# Side-chain substitutions in a minibinder against a DUF190 protein

The target was a DUF190 domain-containing protein from Rhodanobacteraceae, and the sequence used may represent only one domain of it.

Target sequence: MEGFRILFFTQEDRKIHGDTVGQWILQKARELGAEGGTLTVDGAGFGHGGKMHSASFFEMADRPVTVSVVTDEATCNALMAAMAAENVDVFYARSEVEYGRLDGGGNEKVSAEKSR

The site combined a largely hydrophobic strand surface with neighboring loops and a short helix. A 68-residue minibinder lay across it, making contact mainly through two helices.

Starting binder: MIEFKFKVRNLDELAAQFSQAMLEAREAIEGLSPEERKRKSDEFNDEILAALGEALRTGKLVTLRLED

Co-folded model of the target and the binder:
Amino acid sequence: MEGFRILFFTQEDRKIHGDTVGQWILQKARELGAEGGTLTVDGAGFGHGGKMHSASFFEMADRPVTVSVVTDEATCNALMAAMAAENVDVFYARSEVEYGRLDGGGNEKVSAEKSR
Amino acid sequence: MIEFKFKVRNLDELAAQFSQAMLEAREAIEGLSPEERKRKSDEFNDEILAALGEALRTGKLVTLRLED
């Protein structure tokens, strides 16, 4: 199967219709039939000085958010169109990918596997 | 002032450098008022992503300087 891996980059506090932009994108991708997706929020870490960021820092709601989805071409186009229709202003980067399920030696050969 | 040097060859490097840069930038503004932190964080997000996008598009080293 050929398709796309798409990353969207935003912040936790950016909103659309009461949802964060990241959650909105993830939910929309699922509704449109994306093969899969994840939302990542960085909650803790340290910089060059070694000073640890505490969990309380996340209360600022400005943590970096990355949404990753895998889609076929039709679903990718539908997702981009849905975002454009809502005027979602989000940075994205995309690459072509091949995806599928490994046959593990034929244990599931009762029927053809659907593409994912 | 905070300085980043980005060299980005693929989406995985883009995502990792975005998160690392944002976490470092947030540390630099921890001492500001909540309103100023939010405004600076929004500015940093946009500037970091623009620099990372340029680094990905060109394949070249991009230097970004943020004023904190």

All structures and binding outcomes here were computed, and none was measured in an assay. Each variant was compared with the parent sequence, meaning the best design up to that point. Substitutions always refer to the binder.

## Leu23Thr

Leu23Thr caused a large predicted loss. The leucine, in the first helix, had rested against target Asp42, but the variant could not be placed reliably on the target. Threonine is shorter, more polar and less suited to helices, any of which may have mattered.

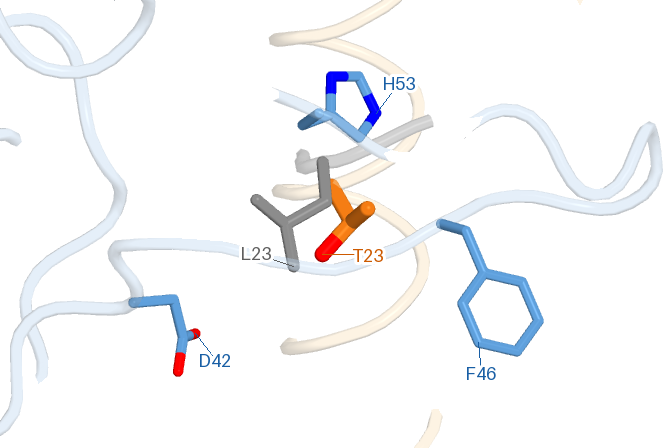
Leu23Thr overlaid on the parent pose near target Asp42, Phe46 and His53, with the old side chain gray, the new one orange and target residues blue. Only one of the repeated predictions is pictured each time, with dashes for its possible hydrogen bonds; the description keeps to bonds found in a majority of the models.

## Lys7Arg

Lys7Arg left predicted binding essentially unchanged. Neither side chain at this loop position made lasting contact with the target, and the positive charge was conserved. Lys7 was retained.

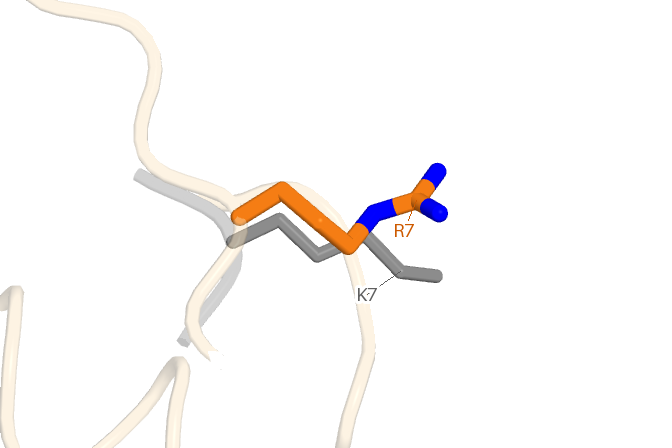
Lys7Arg, with no target residue close enough to draw.

## Phe18Tyr

Phe18Tyr produced a predicted gain and entered the parent sequence. The ring, on the first helix, still lay against target Phe9 and Pro64, while the new hydroxyl hydrogen-bonded to the backbone of target Thr10. Adding a polar anchor without sacrificing packing probably explained the benefit.

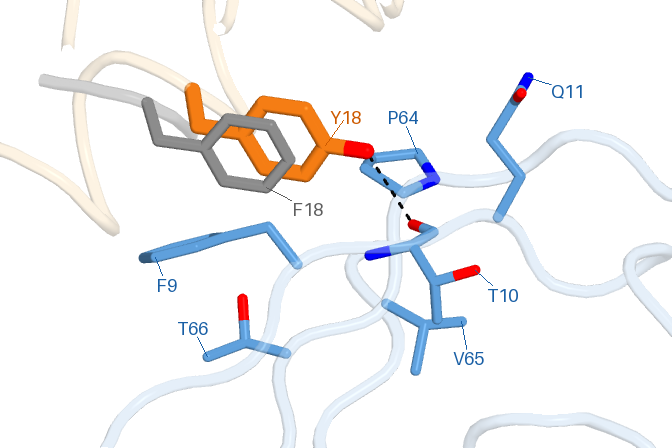
Phe18Tyr beside target Phe9, Thr10, Pro64 and Val65.

## Glu27Gln + Leu49Arg

Glu27Gln + Leu49Arg led to a large predicted loss. Gln27 preserved the glutamate's hydrogen bond to target His53. In the second helix, Leu49 had touched target Phe9 and Phe91, whereas arginine reached only Phe91. A charge on this aromatic patch was the likelier culprit, although neither substitution was tested alone.

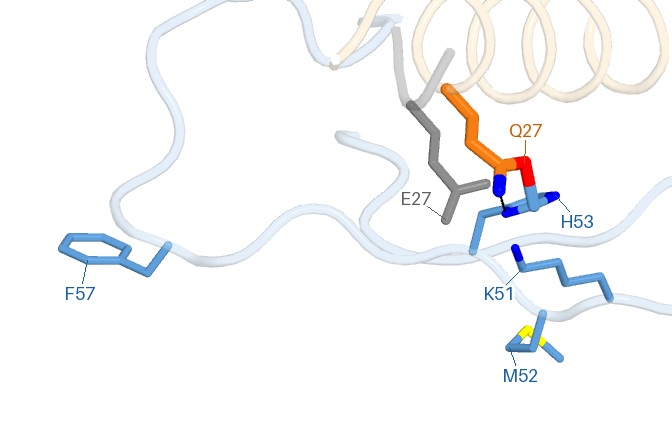
Glu27Gln near target Lys51, His53 and Phe57.

## Leu23Phe

Leu23Phe was about neutral for predicted binding, so leucine stayed. In this parent, Leu23 contacted target Ala44, Ala55 and Pro64. The ring kept Ala44 and otherwise met target Asp42, Gly45, His53 and Phe58, while binder Gln20 lost target Phe46. The larger side chain seemed to trade contacts without net benefit.

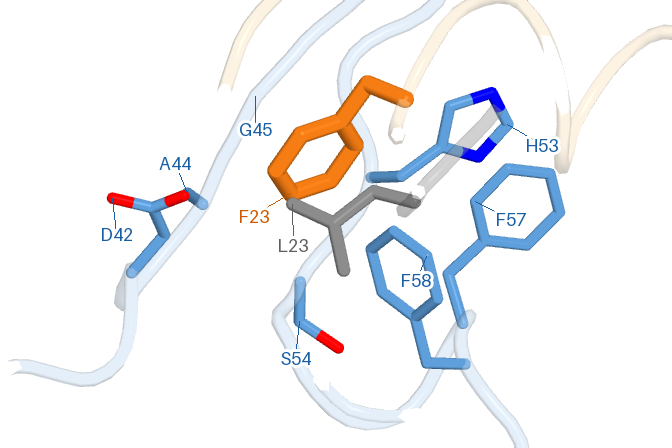
Leu23Phe among target Asp42, Ala44, Gly45, His53 and Phe58.

## Leu23Val + Glu24Val

A predicted loss followed Leu23Val + Glu24Val. Val23 moved to target Phe46 and Phe58, and position 24 exchanged target His53 for Gly47 and His48. Binder Tyr18 also lost its hydrogen bond to target Thr10. Adjacent beta-branched residues may have strained the first helix, but their effects could not be separated.

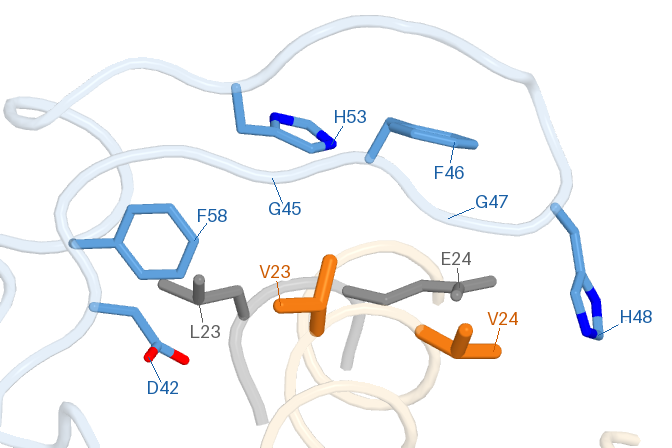
Leu23Val + Glu24Val near target Phe46, Gly47, His48 and Phe58.

## Arg26Leu

Arg26Leu brought a predicted gain and was carried forward. Leucine, late in the first helix, kept the packing against target Met60 and Asp62 but gave up arginine's salt bridge to Asp62. Binder Arg37 took over that pairing, which may have let a compact hydrophobic residue serve here at little electrostatic cost.

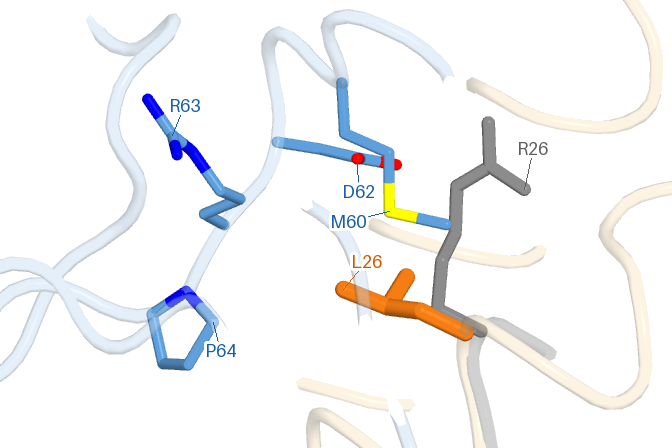
Arg26Leu beside target Met60, Asp62 and Pro64.

## Ala50Glu

Predicted binding hardly moved with Ala50Glu, and alanine was kept. This second-helix position had no persistent target contact in either form, so the added charge apparently found nothing to attract or repel.

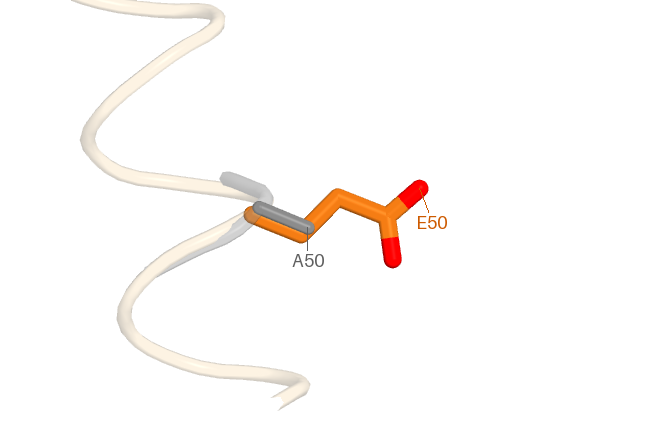
Ala50Glu, with no target residue within drawing range.

## Val8Ala + Tyr18Arg

Val8Ala + Tyr18Arg gave a predicted gain, and both joined the parent sequence. Loop position 8 stayed clear of the target. Arg18 kept tyrosine's packing with target Phe9 and Pro64 and hydrogen-bonded to the backbone of target Val65 as well as Thr10. Binder Leu23 meanwhile settled against target Gly45, Phe46 and Phe58. Arginine's hydrocarbon stem and hydrogen-donating tip plausibly suited this spot, though this pair alone could not assign the credit.

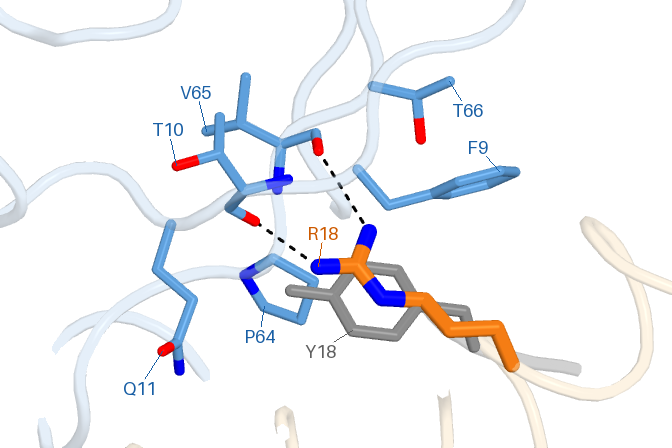
Tyr18Arg beside target Phe9, Thr10, Pro64 and Val65.

## Arg37Trp

With Arg37Trp, the predicted loss was large. The arginine, in the second helix, had leaned on target Met60. Tryptophan kept that contact and added target Phe57, but binder Glu27 and Glu30 lost their hold on Phe57. The bulky ring may have displaced useful neighbors.

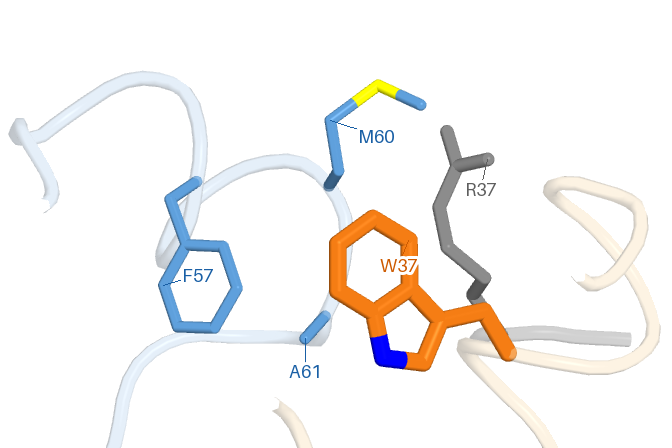
Arg37Trp near target Phe57, Met60 and Ala61.

## Glu24Leu

Glu24Leu incurred a large predicted loss. Glutamate had lain against target Gly47 and hydrogen-bonded to target His48. Leucine, whose side chain cannot form such a bond, touched target His53 instead, and binder Leu23 lost target Gly45 and Phe46. The polar link may have helped hold this target loop against the helix.

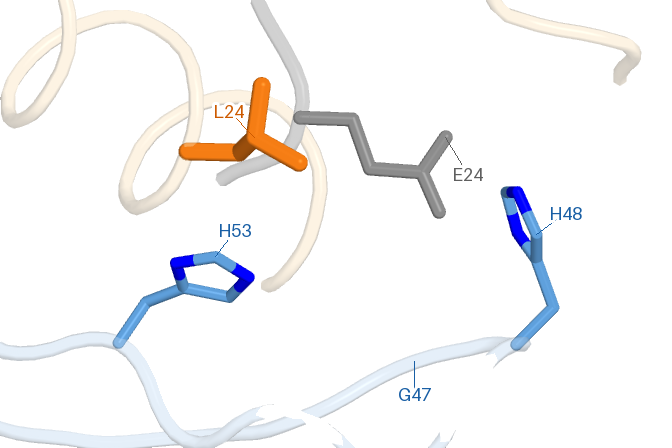
Glu24Leu near target Gly47, His48 and His53.

## Met22Ile + Leu23Phe

Met22Ile + Leu23Phe resulted in a predicted loss. Ile22 added target Phe58 to methionine's contact with Pro64, and Phe23 spread over target Asp42, Ala44 and His53 while leaving Phe46. Binder Leu26, Glu27 and Arg37 lost contacts with target Ala61, Phe57 and Met60, respectively. Phe23 had been neutral in an earlier parent, but the changed background left the blame uncertain.

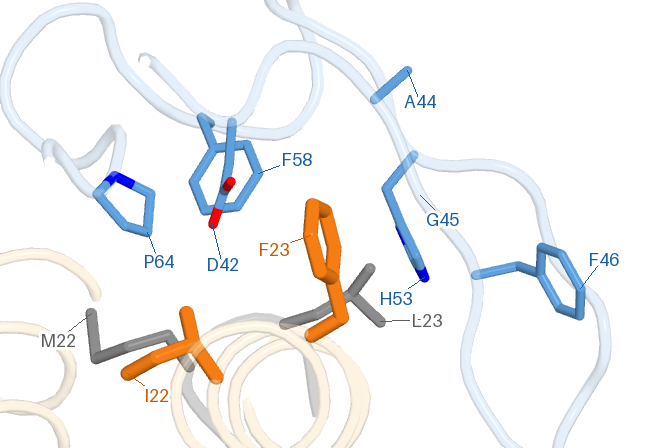
Met22Ile + Leu23Phe among target Asp42, Ala44, His53, Phe58 and Pro64.

## Glu30Ser

Glu30Ser registered a predicted loss. From the loop after the first helix, glutamate had reached target Phe57, whereas serine made no lasting contact and was probably too short. Binder Leu23 also slipped away from target Gly45 and Phe46.

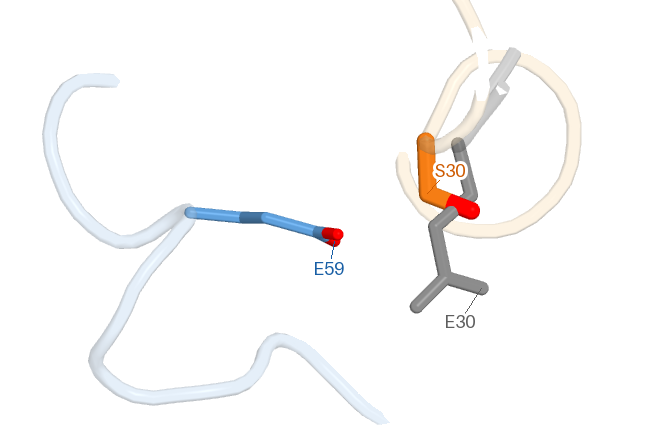
Glu30Ser near target Glu59, with the parent binder overlaid on the variant pose.

## Arg18Tyr

Arg18Tyr produced a large predicted loss. Tyrosine maintained the contacts with target Phe9, Pro64 and Thr10 but lacked the hydrogen bond to target Val65, and binder Leu23 left target Gly45, Phe46 and Phe58. Because Ala8 remained in place, this reversal pointed to Arg18 as the source of the earlier paired gain.

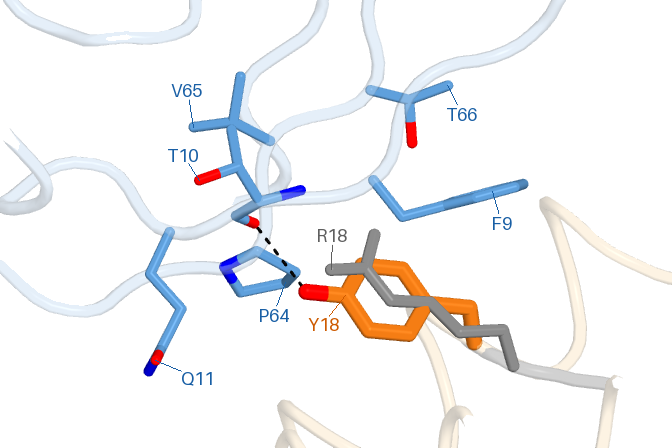
Arg18Tyr beside target Phe9, Thr10, Pro64 and Val65.

## Leu11Ala + Leu14Met

For Leu11Ala + Leu14Met, the outcome was a large predicted loss. At the start of the first helix, Ala11 still touched target Leu7 and Ala93 but no longer reached Arg5, Arg94 or Ser95. Met14 preserved leucine's contacts with target Phe9 and Phe91. Lost coverage at position 11 was the more visible defect, though methionine may have contributed.

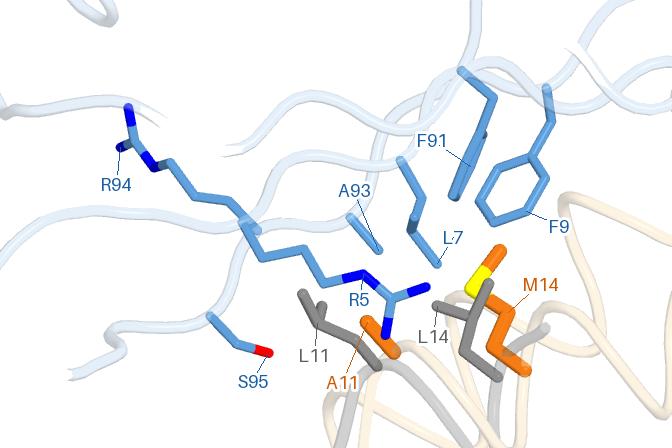
Leu11Ala + Leu14Met against target Arg5, Leu7, Phe9, Phe91 and Ala93.

## Arg18Met

Arg18Met carried a large predicted loss. Methionine only grazed target Phe9, the hydrogen bonds to target Thr10 and Val65 disappeared, and the binder shifted. Together with the phenylalanine and tyrosine results, this suggested that position 18 benefited from donating hydrogen bonds to the target backbone.

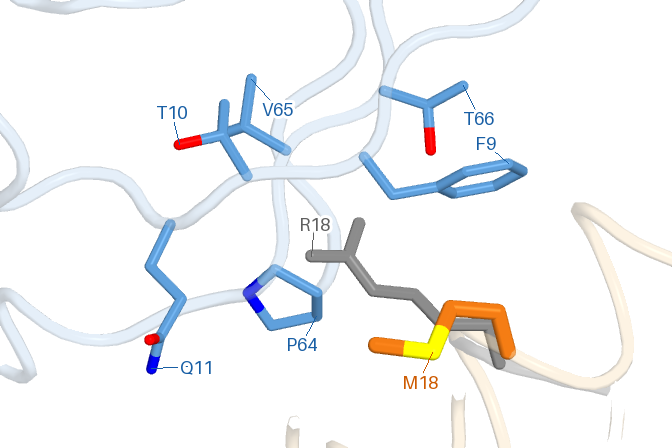
Arg18Met near target Phe9, Thr10, Pro64 and Val65.

## Leu14Glu

A large predicted loss accompanied Leu14Glu. Leucine had nestled against target Phe9 and Phe91, and no dependable binding arrangement emerged without it. Burying a carboxylate against aromatic rings would probably cost hydration with no compensating partner.

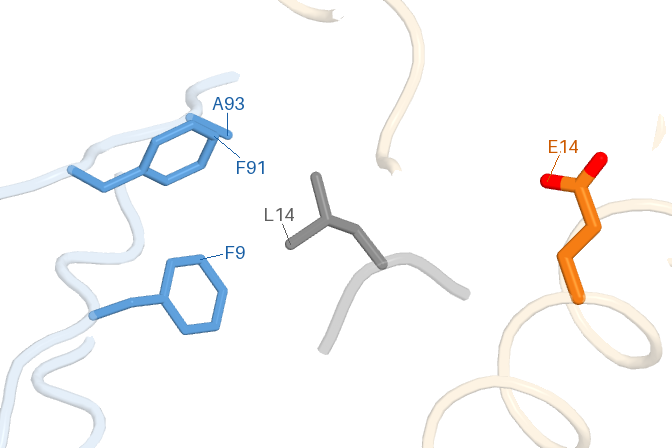
Leu14Glu overlaid on the parent pose near target Phe9, Phe91 and Ala93.

## Glu24Phe

Glu24Phe came with a large predicted loss. It removed the carboxylate that had bonded to target His48 beside Gly47, and the variant's placement was too uncertain to interpret. Like leucine and, in combination, valine, it suggested that hydrophobic residues suited position 24 poorly.

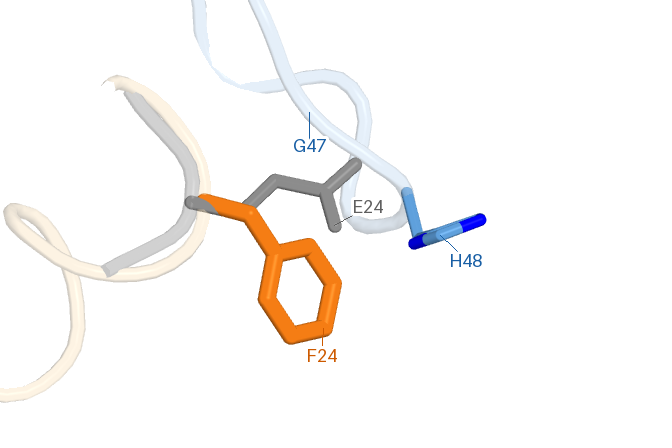
Glu24Phe overlaid on the parent pose near target Gly47 and His48.

## Leu23Ser

Leu23Ser yielded a predicted loss. Where leucine had pressed against target Gly45, Phe46 and Phe58, serine only brushed Gly45, Phe46 and His53, consistent with a need for nonpolar bulk. The contacts did not explain why threonine, in a different parent, had cost more.

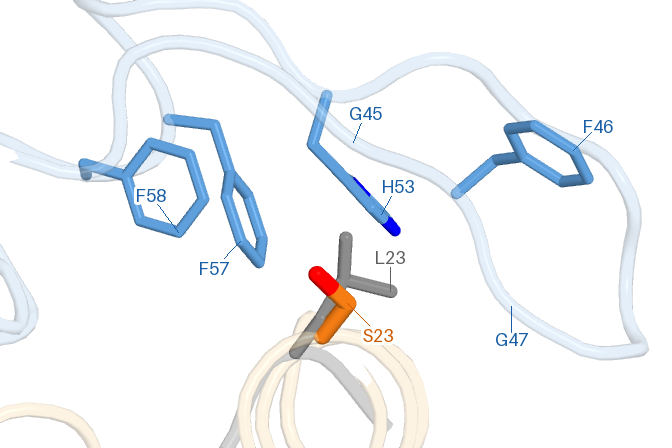
Leu23Ser near target Gly45, Phe46, His53 and Phe58.

## The resulting design

The best design carried Val8Ala + Phe18Arg + Arg26Leu. Its predicted binding was far better than that of the starting binder, and its interface was modelled with confidence.

Final binder: MIEFKFKARNLDELAAQRSQAMLEALEAIEGLSPEERKRKSDEFNDEILAALGEALRTGKLVTLRLED

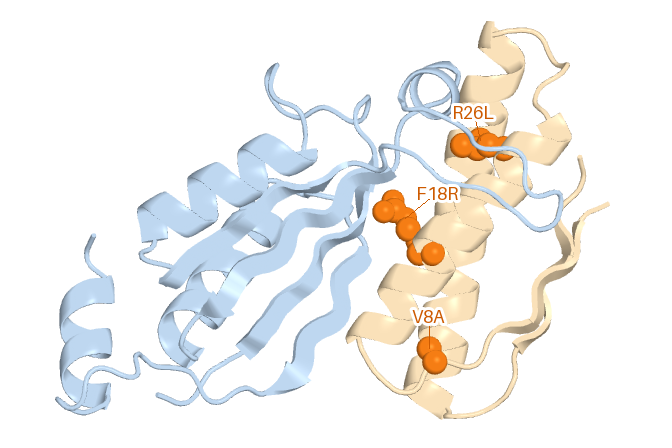
The final complex, with the target pale blue, the binder pale orange and side chains differing from the start as orange spheres.

## What this target wants from a binder

The predictions favored hydrophobic coverage of the target's strands, with binder Leu11 over target Leu7 and Ala93, and binder Leu14 and Leu49 against target Phe9 and Phe91. They disfavored glutamate at 14 and, on the weaker evidence of paired substitutions, alanine at 11 and arginine at 49. At binder position 18 they preferred arginine, which combined packing with hydrogen bonds to the backbone of target Thr10 and Val65.

Along the target's loops and short helix, the predictions favored a sizeable hydrophobic residue at binder position 23, leucine at 26, glutamate at 24 to bond with target His48, and enough length at 30 to reach target Phe57. They argued against small polar residues at 23, hydrophobic ones at 24 and tryptophan at 37. Extra contacts were no guarantee of a predicted gain, particularly when they came at a neighbor's expense.